User: What surface does this nanobody cover on its target, a YciI family protein from Rhodospirillales?

Target: MLYALLIYQAEEVTEAYGESEQDAVMAAHGQMQEKAKAKQQFVAATKLMPTSSATTLRGARDGVGVIDGPFAETKEHFGGFYLLDCANLDEAMDYARQLPHAVTGAIEIRPVAYNEVVMPDPETGIGAEQFETLT

Starting nanobody: QVQLVETGGGSVQAGDSLTLSCAASERTSIVLLVGWYRQVPGKEREPVAALLVANGAANYADSVEGRFTISRDNAKNTMYLRMSSLKPEDTAVYYCAAYAFDPDDTLTEYWGQGTQVTVSS

Computed backbone of the complex, before any changes:
Amino acid sequence: MLYALLIYQAEEVTEAYGESEQDAVMAAHGQMQEKAKAKQQFVAATKLMPTSSATTLRGARDGVGVIDGPFAETKEHFGGFYLLDCANLDEAMDYARQLPHAVTGAIEIRPVAYNEVVMPDPETGIGAEQFETLT
Amino acid sequence: QVQLVETGGGSVQAGDSLTLSCAASERTSIVLLVGWYRQVPGKEREPVAALLVANGAANYADSVEGRFTISRDNAKNTMYLRMSSLKPEDTAVYYCAAYAFDPDDTLTEYWGQGTQVTVSS
Repeated sequence: MLYALLIYQAEEVTEAYGESEQDAVMAAHGQMQEKAKAKQQFVAATKLMPTSSATTLRGARDGVGVIDGPFAETKEHFGGFYLLDCANLDEAMDYARQLPHAVTGAIEIRPVAYNEVVMPDPETGIGAEQFETLT
Repeated sequence: QVQLVETGGGSVQAGDSLTLSCAASERTSIVLLVGWYRQVPGKEREPVAALLVANGAANYADSVEGRFTISRDNAKNTMYLRMSSLKPEDTAVYYCAAYAFDPDDTLTEYWGQGTQVTVSS
């Protein structure tokens, strides 16, 4: 079954990391991804840019539909996700526990109702960009 | 590898203050979160306080907020729980915990042995 691991963390936690912390976080994500790939369970990872780069389109009720910033004003913001093909929720939980965000933030785990991926076309370049490793 | 040792437990009267300490035996780990938990016999271990090491943000259980303070001395690799206005309901075994990367960059949970706190009315 396909599960989404939705990652939330306060940006000031990440901003306070030194180089050693950043390297350890990246290594932990890499180790989890390699375990998932070895079992053919890794489907996708996406890391978002900081909320300072966010733009929100909110229903155009008043003709004013565009707001700078994230949709929710919270301490912990949505920072990205994994899609993993797991046998059950317990296996998805085991992957999530390997990520530092399970401790310093939160990881919301949800079964996926629908998923469609556009594969890169080498001839046209449409969809040619690779997905980045989530940190 | 990393061992946590709690000290500072004991018997006190209601209204007293007590400070628990938790020393780590090793300093090579990158620590992400430190926390204090407590357990009353016959009940599950419950969270009391937690501290995010990177930014110093602290969270408390509702039952202790305003009375307890978690802190950390990075130079001594030691965490503290200052408990004030103690109540008989605070009687428990207190455990410190740390979530840290081991040398293999694996996120690992470390626990102390526990220290008894007894509050008499």

Advisor: A mostly helical patch, including the target's Ala24, Val25, Ala28 and Gln31 in one stretch and Pro100, Val103 and Thr104 in another. All structures and binding effects here are inferred by computation, not observed. Numbering is sequential along each chain, without an antibody scheme. Each candidate is built on the best design so far, called the reference.

User: The binder's Ile30 (CDR1) touches target Ser20 and Glu21, Ala54 (CDR2) touches Tyr17, and Phe101 (CDR3) touches Ala24, Val25, Ala28 and Pro100. Which way would I30K/A54I/F101Y move binding?

Advisor: Sharply downward, by prediction. No reliable pose emerges, and the three substitutions cannot be judged separately.

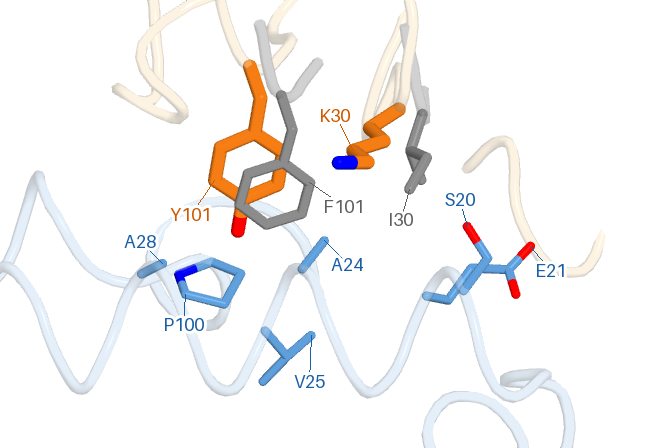
F101Y and I30K near target Glu21, Ala24 and Pro100, with old side chains gray, new ones orange and target residues blue. The close-ups each come from a single predicted structure, whose polar contacts are dashed; the text follows the consensus of the predictions, so the two can differ.

User: The binder's Leu32 (CDR1) rests on target Pro100 and Thr104, and Tyr99 (CDR3) on Val103. Is I30V/L32A/Y99R a stronger binder than the reference?

Advisor: No, it is predicted to be far weaker. Its placement is uncertain, but shrinking two side chains and putting charge beside a valine could all cost nonpolar contact.

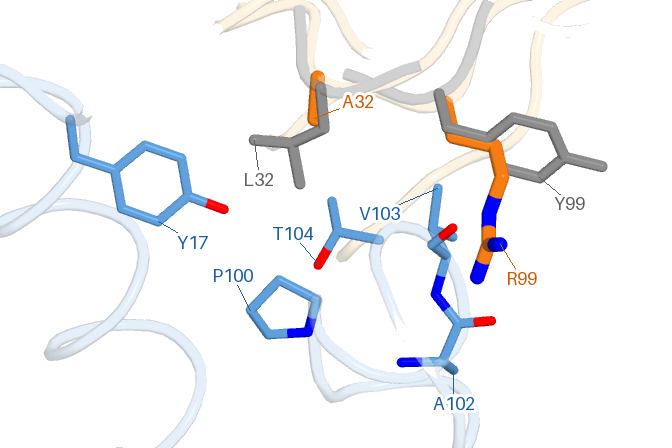
L32A and Y99R, overlaid on the reference pose, near target Pro100, Val103 and Thr104.

User: In CDR3, Asp105 meets target Ala27 and Leu107 meets Val103. Which binds more tightly, D105L/L107V or the reference?

Advisor: The reference, in the predictions. The candidate has no dependable pose to explain why.

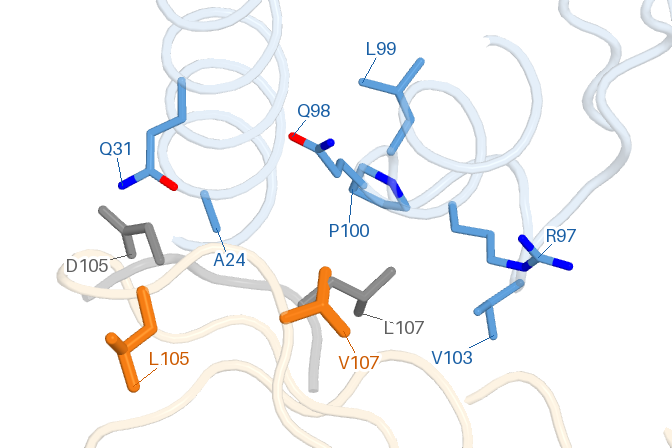
D105L and L107V near target Gln31, Pro100 and Val103.

User: Like Leu107, the binder's Leu33 (CDR1) lies against target Val103. Does L33K/F101M/L107E reduce affinity?

Advisor: Yes, computed affinity falls steeply. With no credible pose, I cannot tell whether either new charge or the lost ring is responsible.

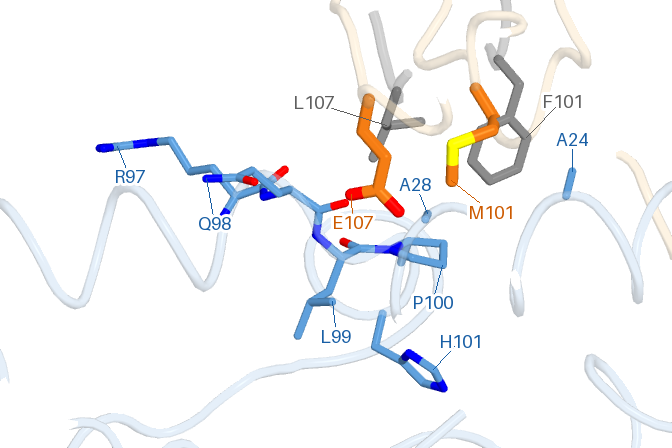
F101M and L107E, overlaid on the reference pose, near target Ala24, Gln98 and Pro100.

User: Asn55 (CDR2) grazes target Glu12, Val13 and Ala16, while Thr106 (CDR3) grazes Gln31. Is the effect of N55R/Y99F/T106L positive, negative or null?

Advisor: Strongly negative, as modelled. Arginine might seem suited to the target's Glu12, but no trustworthy pose supports that pairing.

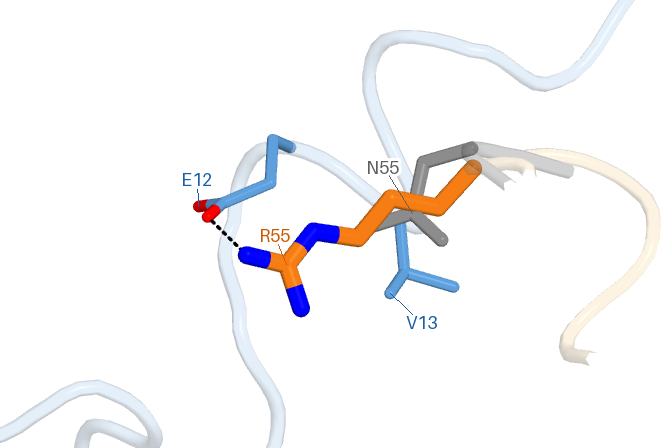
N55R beside target Glu12 and Val13.

User: Where would I30V/F101Y take binding, altering the contacts with target Glu21 and the patch around Ala24?

Advisor: Downward, the predictions say. The pose is unresolved; valine may reach less far, or tyrosine's hydroxyl may suit that nonpolar patch poorly.

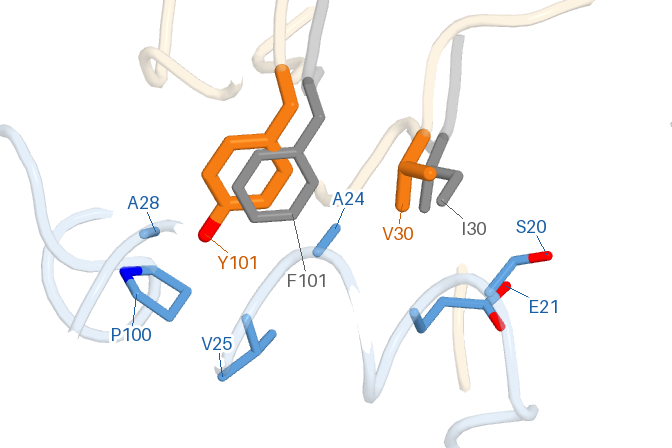
F101Y and I30V near target Ser20, Glu21, Ala24 and Val25.

User: Y99W/L107Q replaces two binder residues touching target Val103. Is this candidate stronger?

Advisor: No, it is expected to be weaker. It cannot be placed with confidence, though a larger ring or a polar amide could disturb packing around the valine.

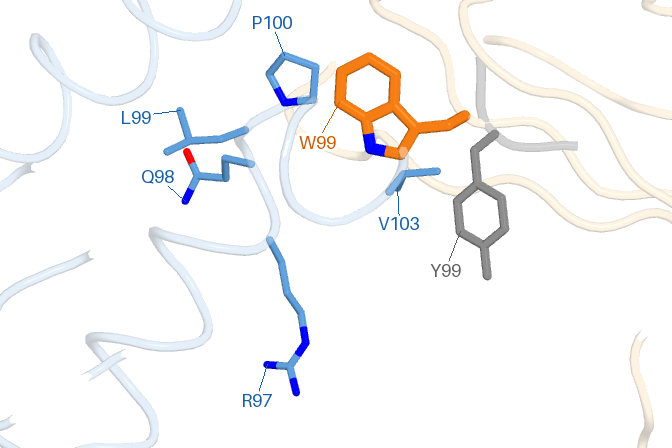
Y99W near target Pro100 and Val103.

User: Near the binder's Phe101, Asp104 makes a backbone hydrogen bond to target Gln31. Between F101I/D104G and the reference, which binds more tightly?

Advisor: The candidate is predicted to, and becomes the reference. Ile101 keeps the contacts with target Ala24, Val25, Ala28 and Pro100, while Gly104 only brushes Gln31. The binder's Ile30 gains target Ala24, and Leu107 gains Gln98. A smaller hydrophobic side chain may let the loops settle closer, though glycine could also contribute.

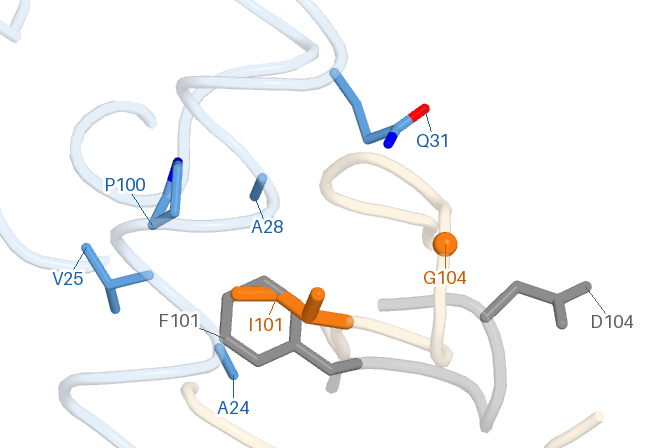
F101I and D104G near target Ala24, Val25, Ala28, Gln31 and Pro100.

User: With Leu32 on target Pro100 and Thr104, and Gly104 just reaching Gln31, does L32A/G104I lower affinity?

Advisor: Yes, heavily, by computation. No convincing pose results. Both candidates containing L32A fare badly, hinting that leucine's bulk matters, but neither isolates it.

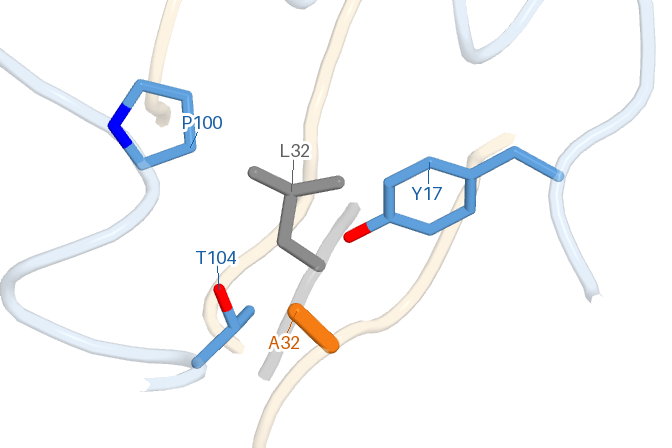
L32A near target Tyr17, Pro100 and Thr104.

User: Leu52 (CDR2) touches target Thr104, and Asp105 now skims Ala28 and Gln31. Leu107 contacts target Gln98, Leu99, Pro100 and Val103, with a backbone hydrogen bond to Gln98. What effect does L52M/D105N/L107I have?

Advisor: Essentially null in the predictions, so the reference stays. Met52 adds target Val13, as does Asn55, and Asn105 sits against Ala27 and Gln31. However, Ile107 keeps only target Leu99 and Pro100, and Ile101 loses Ala28. Gains and losses may cancel.

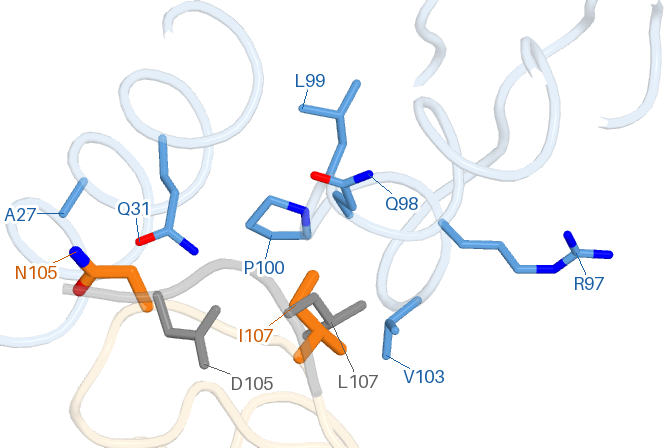
L107I and D105N near target Ala27, Gln31, Leu99 and Pro100.

User: Leu52 still touches target Thr104, and Gly104 skims Gln31. How would L52I/G104N shift binding?

Advisor: Upward, as predicted, making this the reference. Ile52 trades target Thr104 for Val13, which Asn55 also reaches, while Leu32 loses Thr104. Asn104 restores the backbone hydrogen bond to target Gln31, without the original aspartate's charge. That bond, the nonpolar contact with Val13, or both may explain the gain.

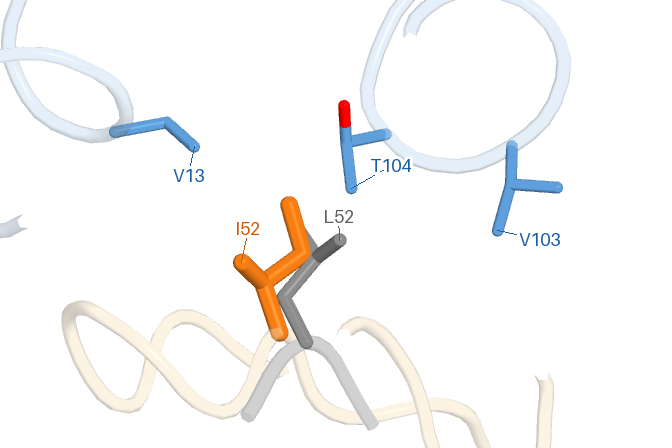
L52I near target Val13, Val103 and Thr104.

User: Now Ala54 touches target Ala16 and Tyr17, Ile101 covers the Ala24 patch, and Leu107 meets Gln98. Does A54I/I101Y/L107Q bind more strongly?

Advisor: No, far more weakly, as modelled, and without a reliable pose. Each of these new residues also appears in an earlier losing candidate, so the cause stays ambiguous.

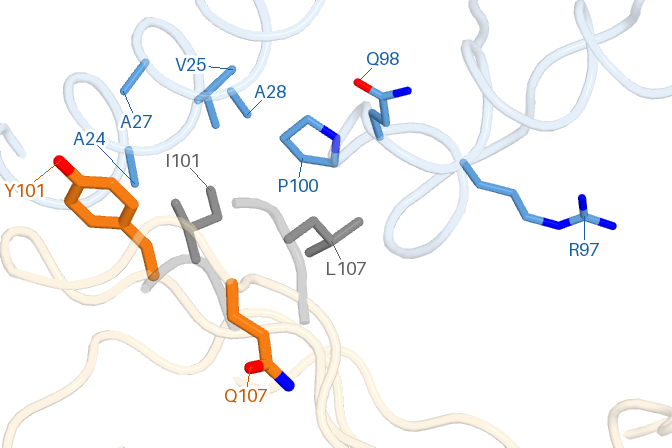
I101Y and L107Q near target Ala24, Val25, Gln98 and Pro100.

User: Ile30 lies on target Glu21 and Ala24, and Leu33 on Val103. Which is tighter, I30K/L33F or the reference?

Advisor: The reference, by a wide predicted margin. Lys30 only grazes target Ser20 and Glu21, forming no salt bridge. Phe33 keeps Val103, but the binder shifts. Ala54, Asn55 and Tyr99 gain target Val13, Glu12 and Pro100 respectively, while Leu32 loses Pro100, Ala54 loses Ala16 and Ile101 loses Val25. The new seating probably fits the nonpolar surface less well.

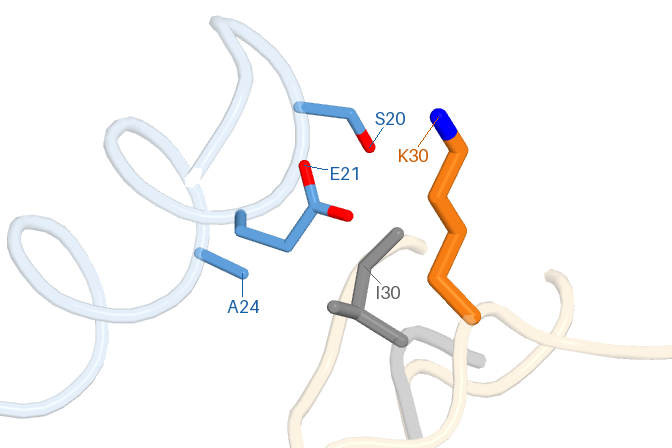
I30K near target Ser20, Glu21 and Ala24.

User: Given Leu33 on target Val103 and Ile52 on Val13, does L33T/I52G reduce affinity?

Advisor: Yes, predicted affinity drops. Thr33 hardly reaches target Val103 and Thr104, and Gly52 has no stable contact, although Leu32 regains Thr104. Both replacements are probably too short to cover the valines.

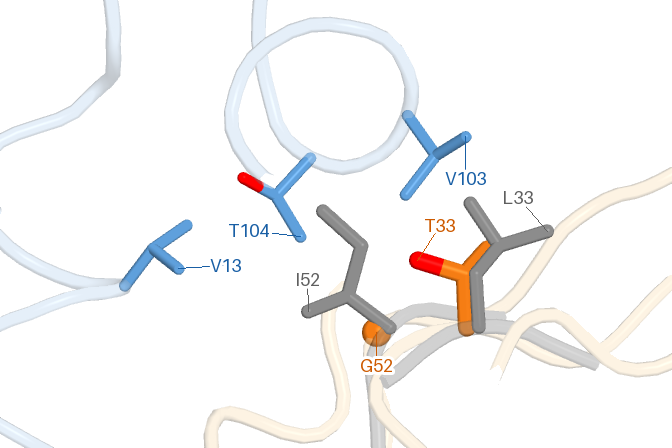
L33T and I52G near target Val13, Val103 and Thr104.

User: Leu32 rests on target Pro100 and Tyr99 on Val103. Is L32F/Y99R positive, negative or null for affinity?

Advisor: Very negative, by computation. The pose is uncertain; crowding by phenylalanine or arginine's charge beside the valine could be responsible.

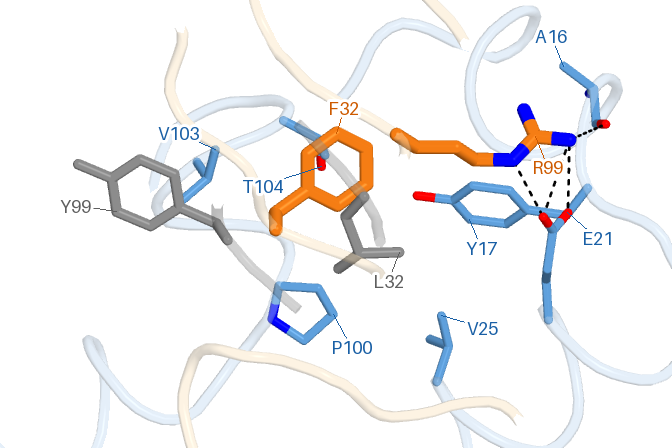
L32F and Y99R near target Tyr17, Pro100 and Val103.

User: Leu33 touches target Val103, Asp105 touches Ala27, and Thr106 grazes Gln31. In what direction would L33K/D105G/T106I move binding?

Advisor: Upward, by prediction, so it becomes the reference. Lys33 keeps contact with target Val103 and hydrogen-bonds to its backbone, a dual role suited to a long carbon chain ending in an amine. Gly105 only brushes target Ala27, Ala28 and Gln31, while Ile106 settles against Gln31. None gets sole credit, and the earlier loss with L33K may reflect its companion substitutions or different background.

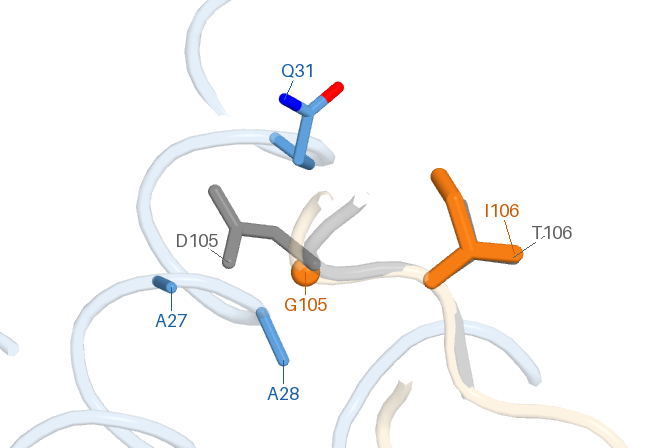
D105G and T106I near target Ala27, Ala28 and Gln31.

User: Which design is best overall, and what does this target want?

Advisor: That last candidate, carrying L33K/L52I/F101I/D104N/D105G/T106I. It is predicted to bind far better than the start, with moderate confidence in its interface.

Final nanobody: QVQLVETGGGSVQAGDSLTLSCAASERTSIVLKVGWYRQVPGKEREPVAALIVANGAANYADSVEGRFTISRDNAKNTMYLRMSSLKPEDTAVYYCAAYAIDPNGILTEYWGQGTQVTVSS

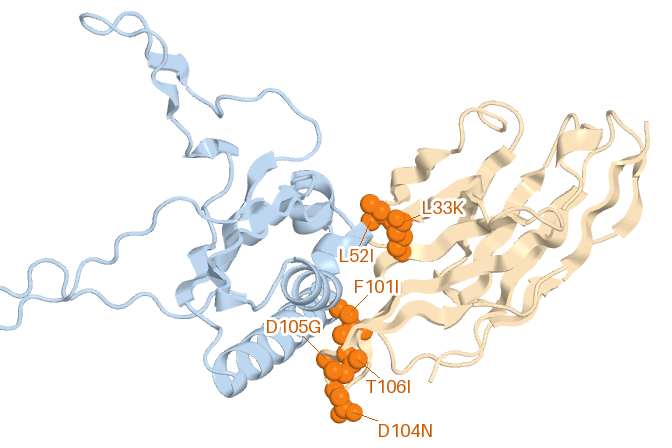
The final complex, with the target pale blue, the binder pale orange and side chains differing from the start as orange spheres.

The predictions favor mostly medium-sized hydrophobic side chains: the binder's Ile101 on target Ala24, Val25, Ala28 and Pro100, Ile30 on Glu21 and Ala24, and Leu32 on Pro100. In CDR2, they favor Ile52 on target Val13 and Thr104, Asn55 on Val13, and a small Ala54 against Ala16 and Tyr17.

Around target Val103, they favor the binder's Tyr99 and Leu107, with Lys33 adding a hydrogen bond. At target Gln31, they favor a backbone hydrogen bond from Asn104 and packing from Ile106, with glycine between them.

They disfavor candidates that replace binder Ile30, Leu32 or Tyr99, enlarge Ala54, put tyrosine at 101, make 107 polar, or shorten both 33 and 52. Since substitutions always come in groups and many losing candidates lack a reliable pose, these preferences are firmer for combinations than for single residues.